User: A phenylalanine near the N terminus of the target, UniProt O67189, lies against this nanobody's CDR3 loop. How should I read a series of variants around it?

Target: METTIFQFQKTFFTKPPKERVFVLHGEEQYLIRTFLSKLKEKYGENYTVLWGDEISEEEFYTALSETSIFGGSKEKAVVIYNFGDFLKKLGRKKKEKERLIKVLRNVKSNYVFIVYDAKLQKQELSSEPLKSVASFGGIVVANRLSKERIKQLVLKKFKEKGINVENDALEYLLQLTGYNLMELKLEVEKLIDYASEKKILTLDEVKRVAFSVSENVNVFEFVDLLLLKDYEKALKVLDSLISFGIHPLQIMKILSSYALKLYTLKRLEEKGEDLNKAMESVGIKNNFLKMKFKSYLKANSKEDLKNLILSLQRIDAFSKLYFQDTVQLLRDFLTSRLEREVVKNTSHGG

Starting nanobody: QVQLQESGGGLVQPGGSLRLSCAASGFTFSSYEMSWVRQAPGEGREWVSRISSSGGETYYADSVKGRFTIARDNVKNTLYLLMDSLKSDDTAVYYCAREEWDWEFTYYFDHWGQGTQVTVSS

Backbone model:
Amino acid sequence: METTIFQFQKTFFTKPPKERVFVLHGEEQYLIRTFLSKLKEKYGENYTVLWGDEISEEEFYTALSETSIFGGSKEKAVVIYNFGDFLKKLGRKKKEKERLIKVLRNVKSNYVFIVYDAKLQKQELSSEPLKSVASFGGIVVANRLSKERIKQLVLKKFKEKGINVENDALEYLLQLTGYNLMELKLEVEKLIDYASEKKILTLDEVKRVAFSVSENVNVFEFVDLLLLKDYEKALKVLDSLISFGIHPLQIMKILSSYALKLYTLKRLEEKGEDLNKAMESVGIKNNFLKMKFKSYLKANSKEDLKNLILSLQRIDAFSKLYFQDTVQLLRDFLTSRLEREVVKNTSHGG
Amino acid sequence: QVQLQESGGGLVQPGGSLRLSCAASGFTFSSYEMSWVRQAPGEGREWVSRISSSGGETYYADSVKGRFTIARDNVKNTLYLLMDSLKSDDTAVYYCAREEWDWEFTYYFDHWGQGTQVTVSS
């Protein structure tokens, strides 16, 4: 079957389809991440992530057939990233590809989600194994949201909180973020907190609060320092953010968003995509942000970004117990990265 | 205020056809996905069909695929449901519903019409 992620999400969480294998792709990666977040909440310990560039054939096939022996649910949700890299490891051998298709067709107990970090072309969707997946499973596309729809989403969120936002303030916010949904969500949440008593947002207030850096430590300053590997300054800024009362979940959300975009951009560069077009495909349209992301890409390898993403996922998983645990886990992460740099430097000298 | 008003229901024999209309006002109609939802006597509400804001993508419940056609006219702010090959099981009140979603893309119907009765009886 072929469908949009909007339609798929409506049916999957209420009356799941009989198909077990799905390909998720598209230009609006935020929609895919949101769907996967809900999937993770639903499946808990039965939610499994596989990295196609790291997993062996045996581990891959075992993960597809393995069922949970714990908890109330017999089934697992298996999420596969970097499936293209897994296919490269199989090589061009027809028999290995046919075996993969047979295994995917025979998934009975689990749900399998093959996640792509971009929109697939018709040529890719018409090639095996995806052609076969379209037959016995599903292809789910996350299309770009219109600017008008994004504007209405933002307006609705302010209205839900009883906040009257002036039209020029709203237009400024949309332009400032380049209509980027992940950044808009974070700025809107900050503006809602700011306006919780006043219930009105003017243009001057949005200019003052959105990306406010000079007088208050900004979460983006922390993310910038971390991504440029200035862990010592990042630790100091983190402590200032916490003392100022910034919610650690906000910090984790922004950092995770940037890490995922950067990883996606590395993948698109490897495919030969123009960097400027690639940045726009992940929602980075503002020239200032494009410059910052170019700096982050220069400072971080694909492996650095993958390791960062995995570390953030671990911190998120452990932090569900306590708010204070999130901050300490993030400090521990940064301290470990700083100590690793010190050890590396002394080893060279030795 | 958001208003949705259905029309075009009625009594029809099995195998017959009807065209339902929903006049929309009080919002930017072309910015919203729209659905038809029906409720048979003594039953819960059943989603029937969905159309994207532009009209380029349409979706149907299995029970109506091939028989029903959803359409929209964004100039006239009107949603349509063309029902062919009607069966007794199609007897229901048909509602026009505006689809909405939050930042987590959880979908719900935030505004409903009053409904129009469709009765399929020999």

Expert: Every structure and effect on binding here is a model's prediction, untested by any assay. Each variant is compared with the running best, initially the starting nanobody. Numbering is sequential along each chain, not by an antibody scheme.

User: In CDR3, what does methionine in place of Trp103 do? The tryptophan rests against target residues including Leu153, Val154 and Val188, and its backbone hydrogen-bonds to Tyr30.

Expert: Predicted binding is essentially unchanged. Methionine keeps the backbone bond and much of the packing, which may offset losing Val154 and Val188.

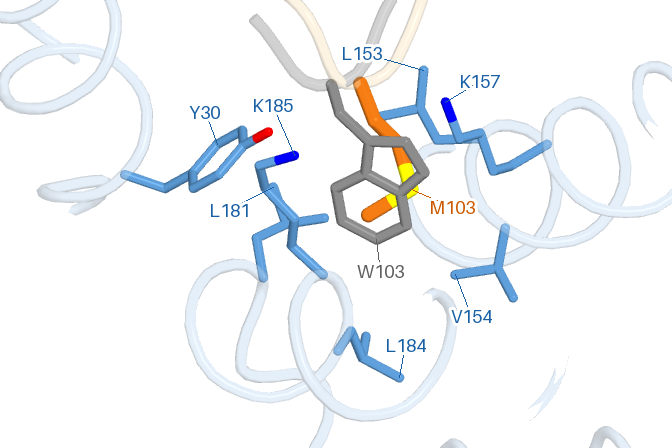
Methionine (orange) in place of Trp103 (gray), with target residues including Tyr30, Leu153 and Lys185 in blue. Here and below, any dashes link polar atoms that lie close in one sampled model; the text counts only contacts that most of the models share.

User: CDR3's Tyr107 touches target Phe6 and Lys10. What about glutamine in its place?

Expert: The modelled interaction holds level. Glutamine retains only Phe6, suggesting that tyrosine's Lys10 contact brings little net benefit.

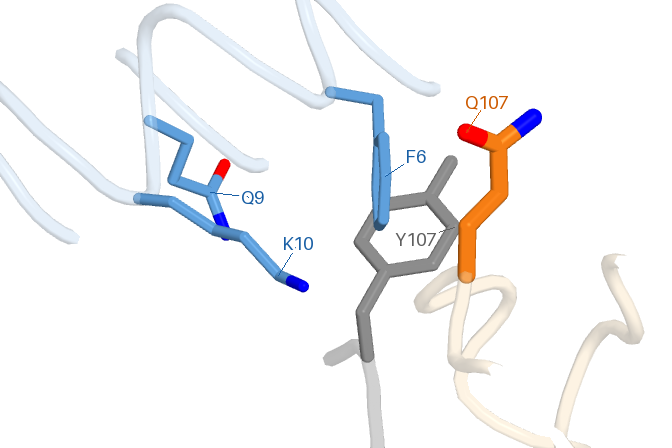
Glutamine in place of Tyr107, beside target Phe6, Gln9 and Lys10.

User: And asparagine in place of Tyr107, against those same residues?

Expert: This too is computed to be neutral. Asparagine also touches just Phe6, so the two amides seem interchangeable.

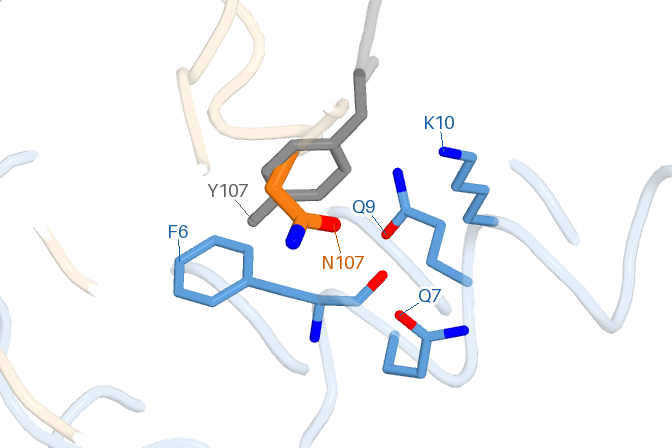
Asparagine in place of Tyr107, near target Phe6 and Lys10.

User: What about alanine in place of Tyr107, removing the ring beside Phe6 and Lys10?

Expert: The modelled interaction gets stronger, making this the running best. Alanine keeps Phe6, while binder Arg50 and Tyr59 reach target Thr4 and Thr3, respectively. A very small side chain may let the nanobody settle better than the ring or either amide does.

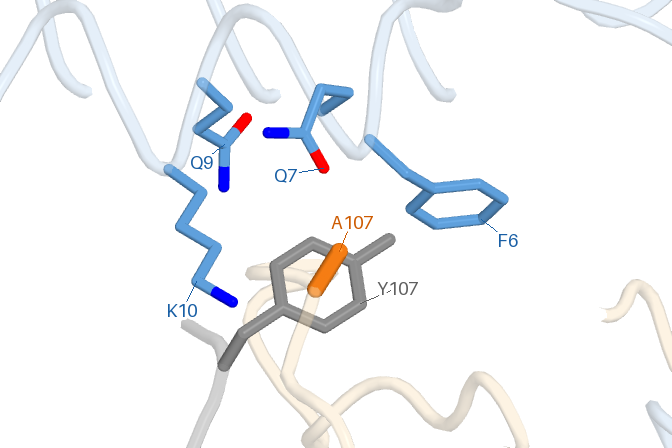
Alanine in place of Tyr107, near target Phe6 and Lys10.

User: CDR3's Glu104 forms a salt bridge with target Lys185. How does tyrosine fare in its place?

Expert: Computed binding stays about the same. Tyrosine only grazes the target, but binder Glu33 gains a salt bridge to target Arg149, possibly compensating.

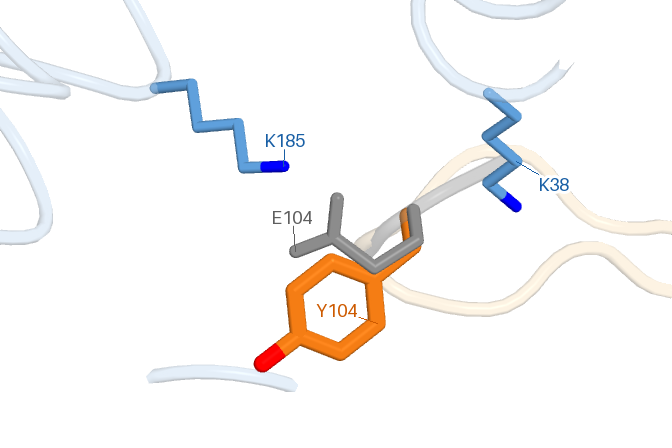
Tyrosine in place of Glu104, with target Lys38 and Lys185.

User: What about tryptophan in place of Phe109, a CDR3 residue that just brushes target Gln7 and Lys10?

Expert: That is predicted to boost binding greatly, and it is carried forward. Tryptophan lies against Lys10, and binder Ala107 gains a backbone hydrogen bond to target Gln9. The larger ring probably fills space along the lysine's hydrocarbon chain.

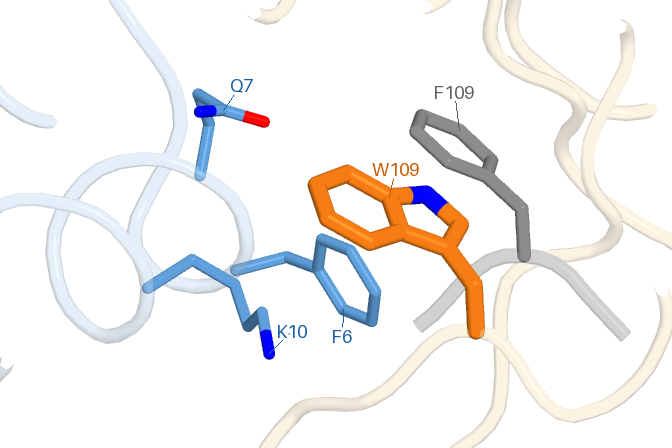
Tryptophan in place of Phe109, with target Phe6, Gln7 and Lys10.

User: In CDR2, Tyr59 sits against target Thr3, Thr4 and Val141. What happens with histidine in its place?

Expert: The modelled interaction gets weaker, so tyrosine stays. Histidine keeps both threonines but exchanges Val141 for target Glu2, perhaps a poorer fit for its ring.

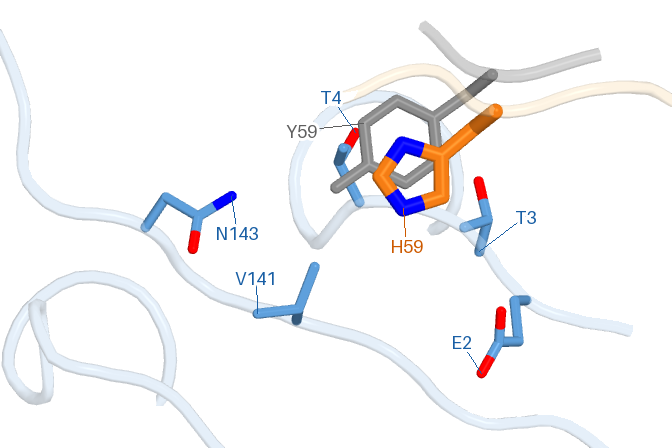
Histidine in place of Tyr59, with target Glu2, Thr3, Thr4 and Val141.

User: And glutamine in place of Tyr59, on that same patch?

Expert: Little change is predicted, although glutamine touches only Thr3. Losing Val141 therefore cannot by itself explain histidine's result, and the contacts leave the difference unresolved.

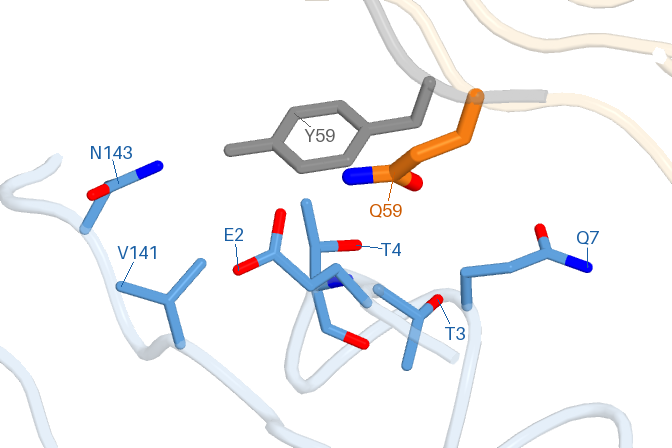
Glutamine in place of Tyr59, with target Thr3, Thr4 and Val141.

User: CDR2's Ser53 has no consistent target contact. What does aspartate do in its place?

Expert: The substitution is computed to be neutral. Aspartate skims target Ser146, apparently too lightly to matter.

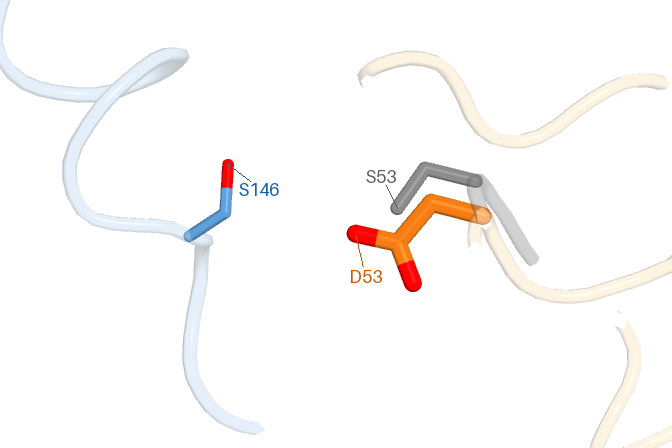
Aspartate in place of Ser53, near target Ser146.

User: What about glutamate in place of that unengaged Ser53?

Expert: It probably diminishes predicted binding, so serine remains. Glutamate finds no lasting partner either, and the contacts offer no explanation.

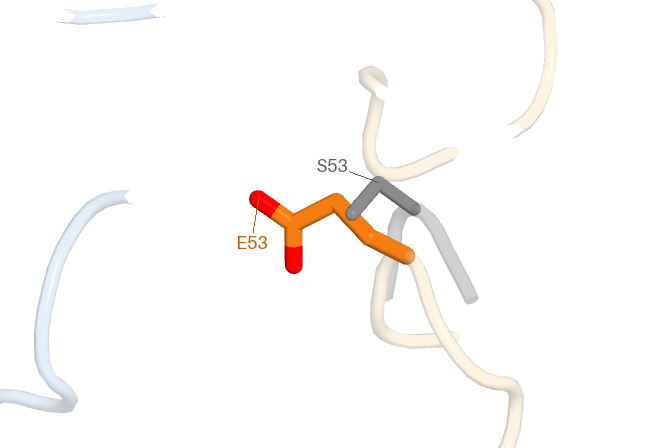
Glutamate in place of Ser53, with no target residue close enough to draw.

User: CDR2's Arg50 leans on target Thr4. How does glutamate fare in its place?

Expert: It is computed to be highly favorable and joins the running best. Glutamate hydrogen-bonds to target Thr4 and Gln7. Binder Ser35 also bonds to Gln7, while binder Trp47 and Ser31 meet target Thr3 and Glu148, respectively. A shorter hydrogen-bond acceptor likely suits this polar patch better than a long, positively charged donor.

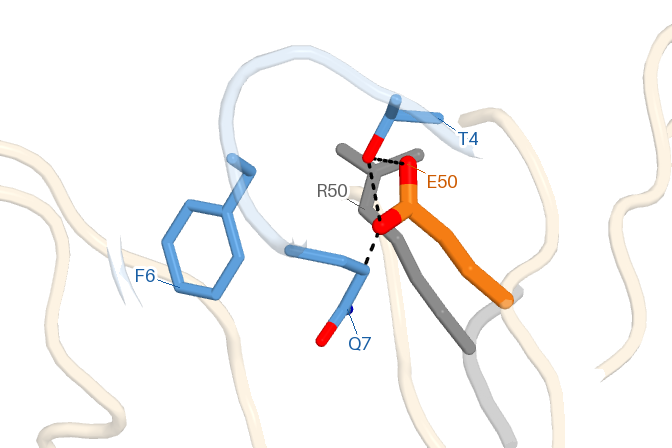
Glutamate in place of Arg50, with target Thr4, Phe6 and Gln7.

User: What about methionine in place of Glu100, which forms salt bridges from CDR3 to target Arg149 and Lys156?

Expert: Modelled binding hardly moves. Methionine loses both bridges and only brushes target Phe6 and Arg149. Binder Glu99 gains a backbone hydrogen bond to Arg149, which may compensate.

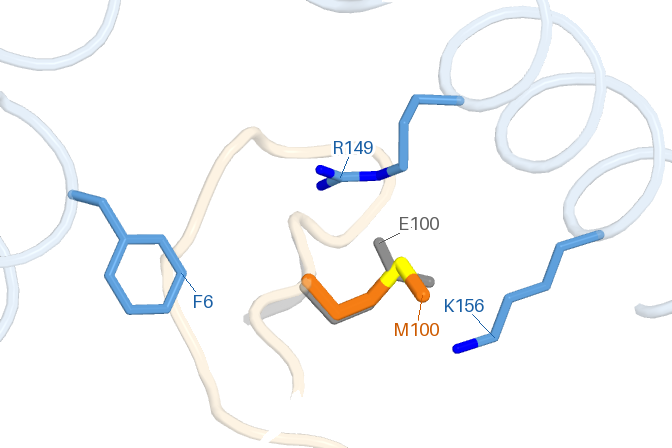
Methionine in place of Glu100, with target Phe6, Arg149 and Lys156.

User: Binder Glu104 now pairs with target Lys185, lies near Glu189 and makes a backbone hydrogen bond to Lys38. What about isoleucine in its place?

Expert: The prediction is much the same as for the running best. The backbone bond survives, and losing attraction to Lys185 may be balanced by removing repulsion from Glu189.

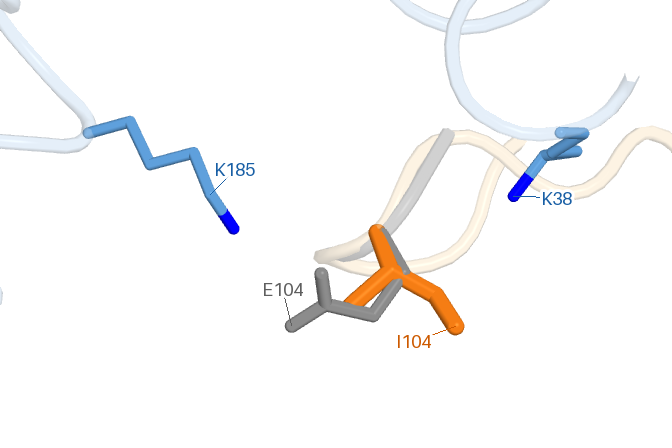
Isoleucine in place of Glu104, with target Lys38 and Lys185.

User: Binder Ala107 now touches target Phe6, Gln9 and Lys10, with its backbone bonded to Gln9. What does tyrosine do in its place?

Expert: It is predicted to diminish binding sharply, so alanine stays. Tyrosine hydrogen-bonds to target Gln7, but the Gln9 bond disappears, as do the contacts from binder Ser35 to Gln7, Trp47 to Thr3 and Ser31 to Glu148. Its bulk plausibly pushes the surfaces out of register.

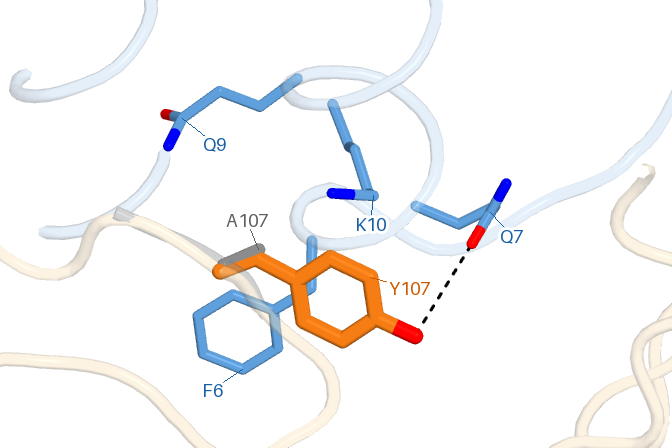
Tyrosine in place of Ala107, with target Phe6, Gln7, Gln9 and Lys10.

User: Which design ranks best overall?

Expert: The one with glutamate in place of Arg50, alanine in place of Tyr107 and tryptophan in place of Phe109. Its modelled interaction is far stronger than the starting nanobody's, and its interface is confidently predicted.

Its sequence: QVQLQESGGGLVQPGGSLRLSCAASGFTFSSYEMSWVRQAPGEGREWVSEISSSGGETYYADSVKGRFTIARDNVKNTLYLLMDSLKSDDTAVYYCAREEWDWEFTAYWDHWGQGTQVTVSS

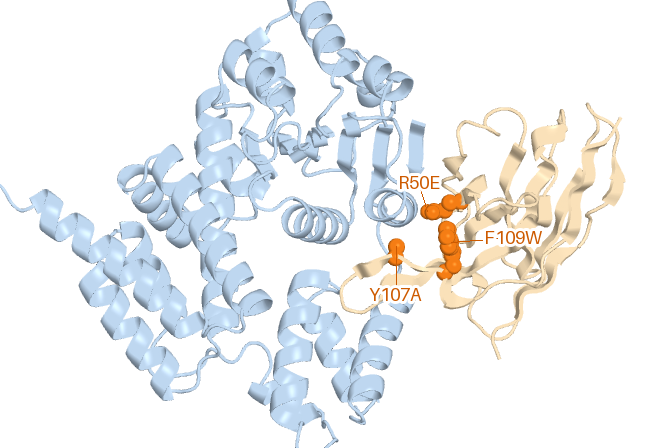
The whole final complex, with the target pale blue, the binder pale orange and the substituted side chains as orange spheres.

User: What does this target want from a binder?

Expert: The predictions favor a close fit around the target's N-terminal stretch: glutamate at binder position 50 to accept hydrogen bonds from Thr4 and Gln7, a tiny side chain at 107 beside Phe6 and Gln9, and a large aromatic at 109 against Phe6 and Lys10.

Binder Trp101 and Phe105 supply further hydrophobic packing, though neither is varied here, and position 103 accepts tryptophan or methionine. The salt bridges from binder positions 100 and 104 appear replaceable. The predictions argue against tyrosine's bulk at 107, arginine at 50, histidine at 59 and probably glutamate at 53.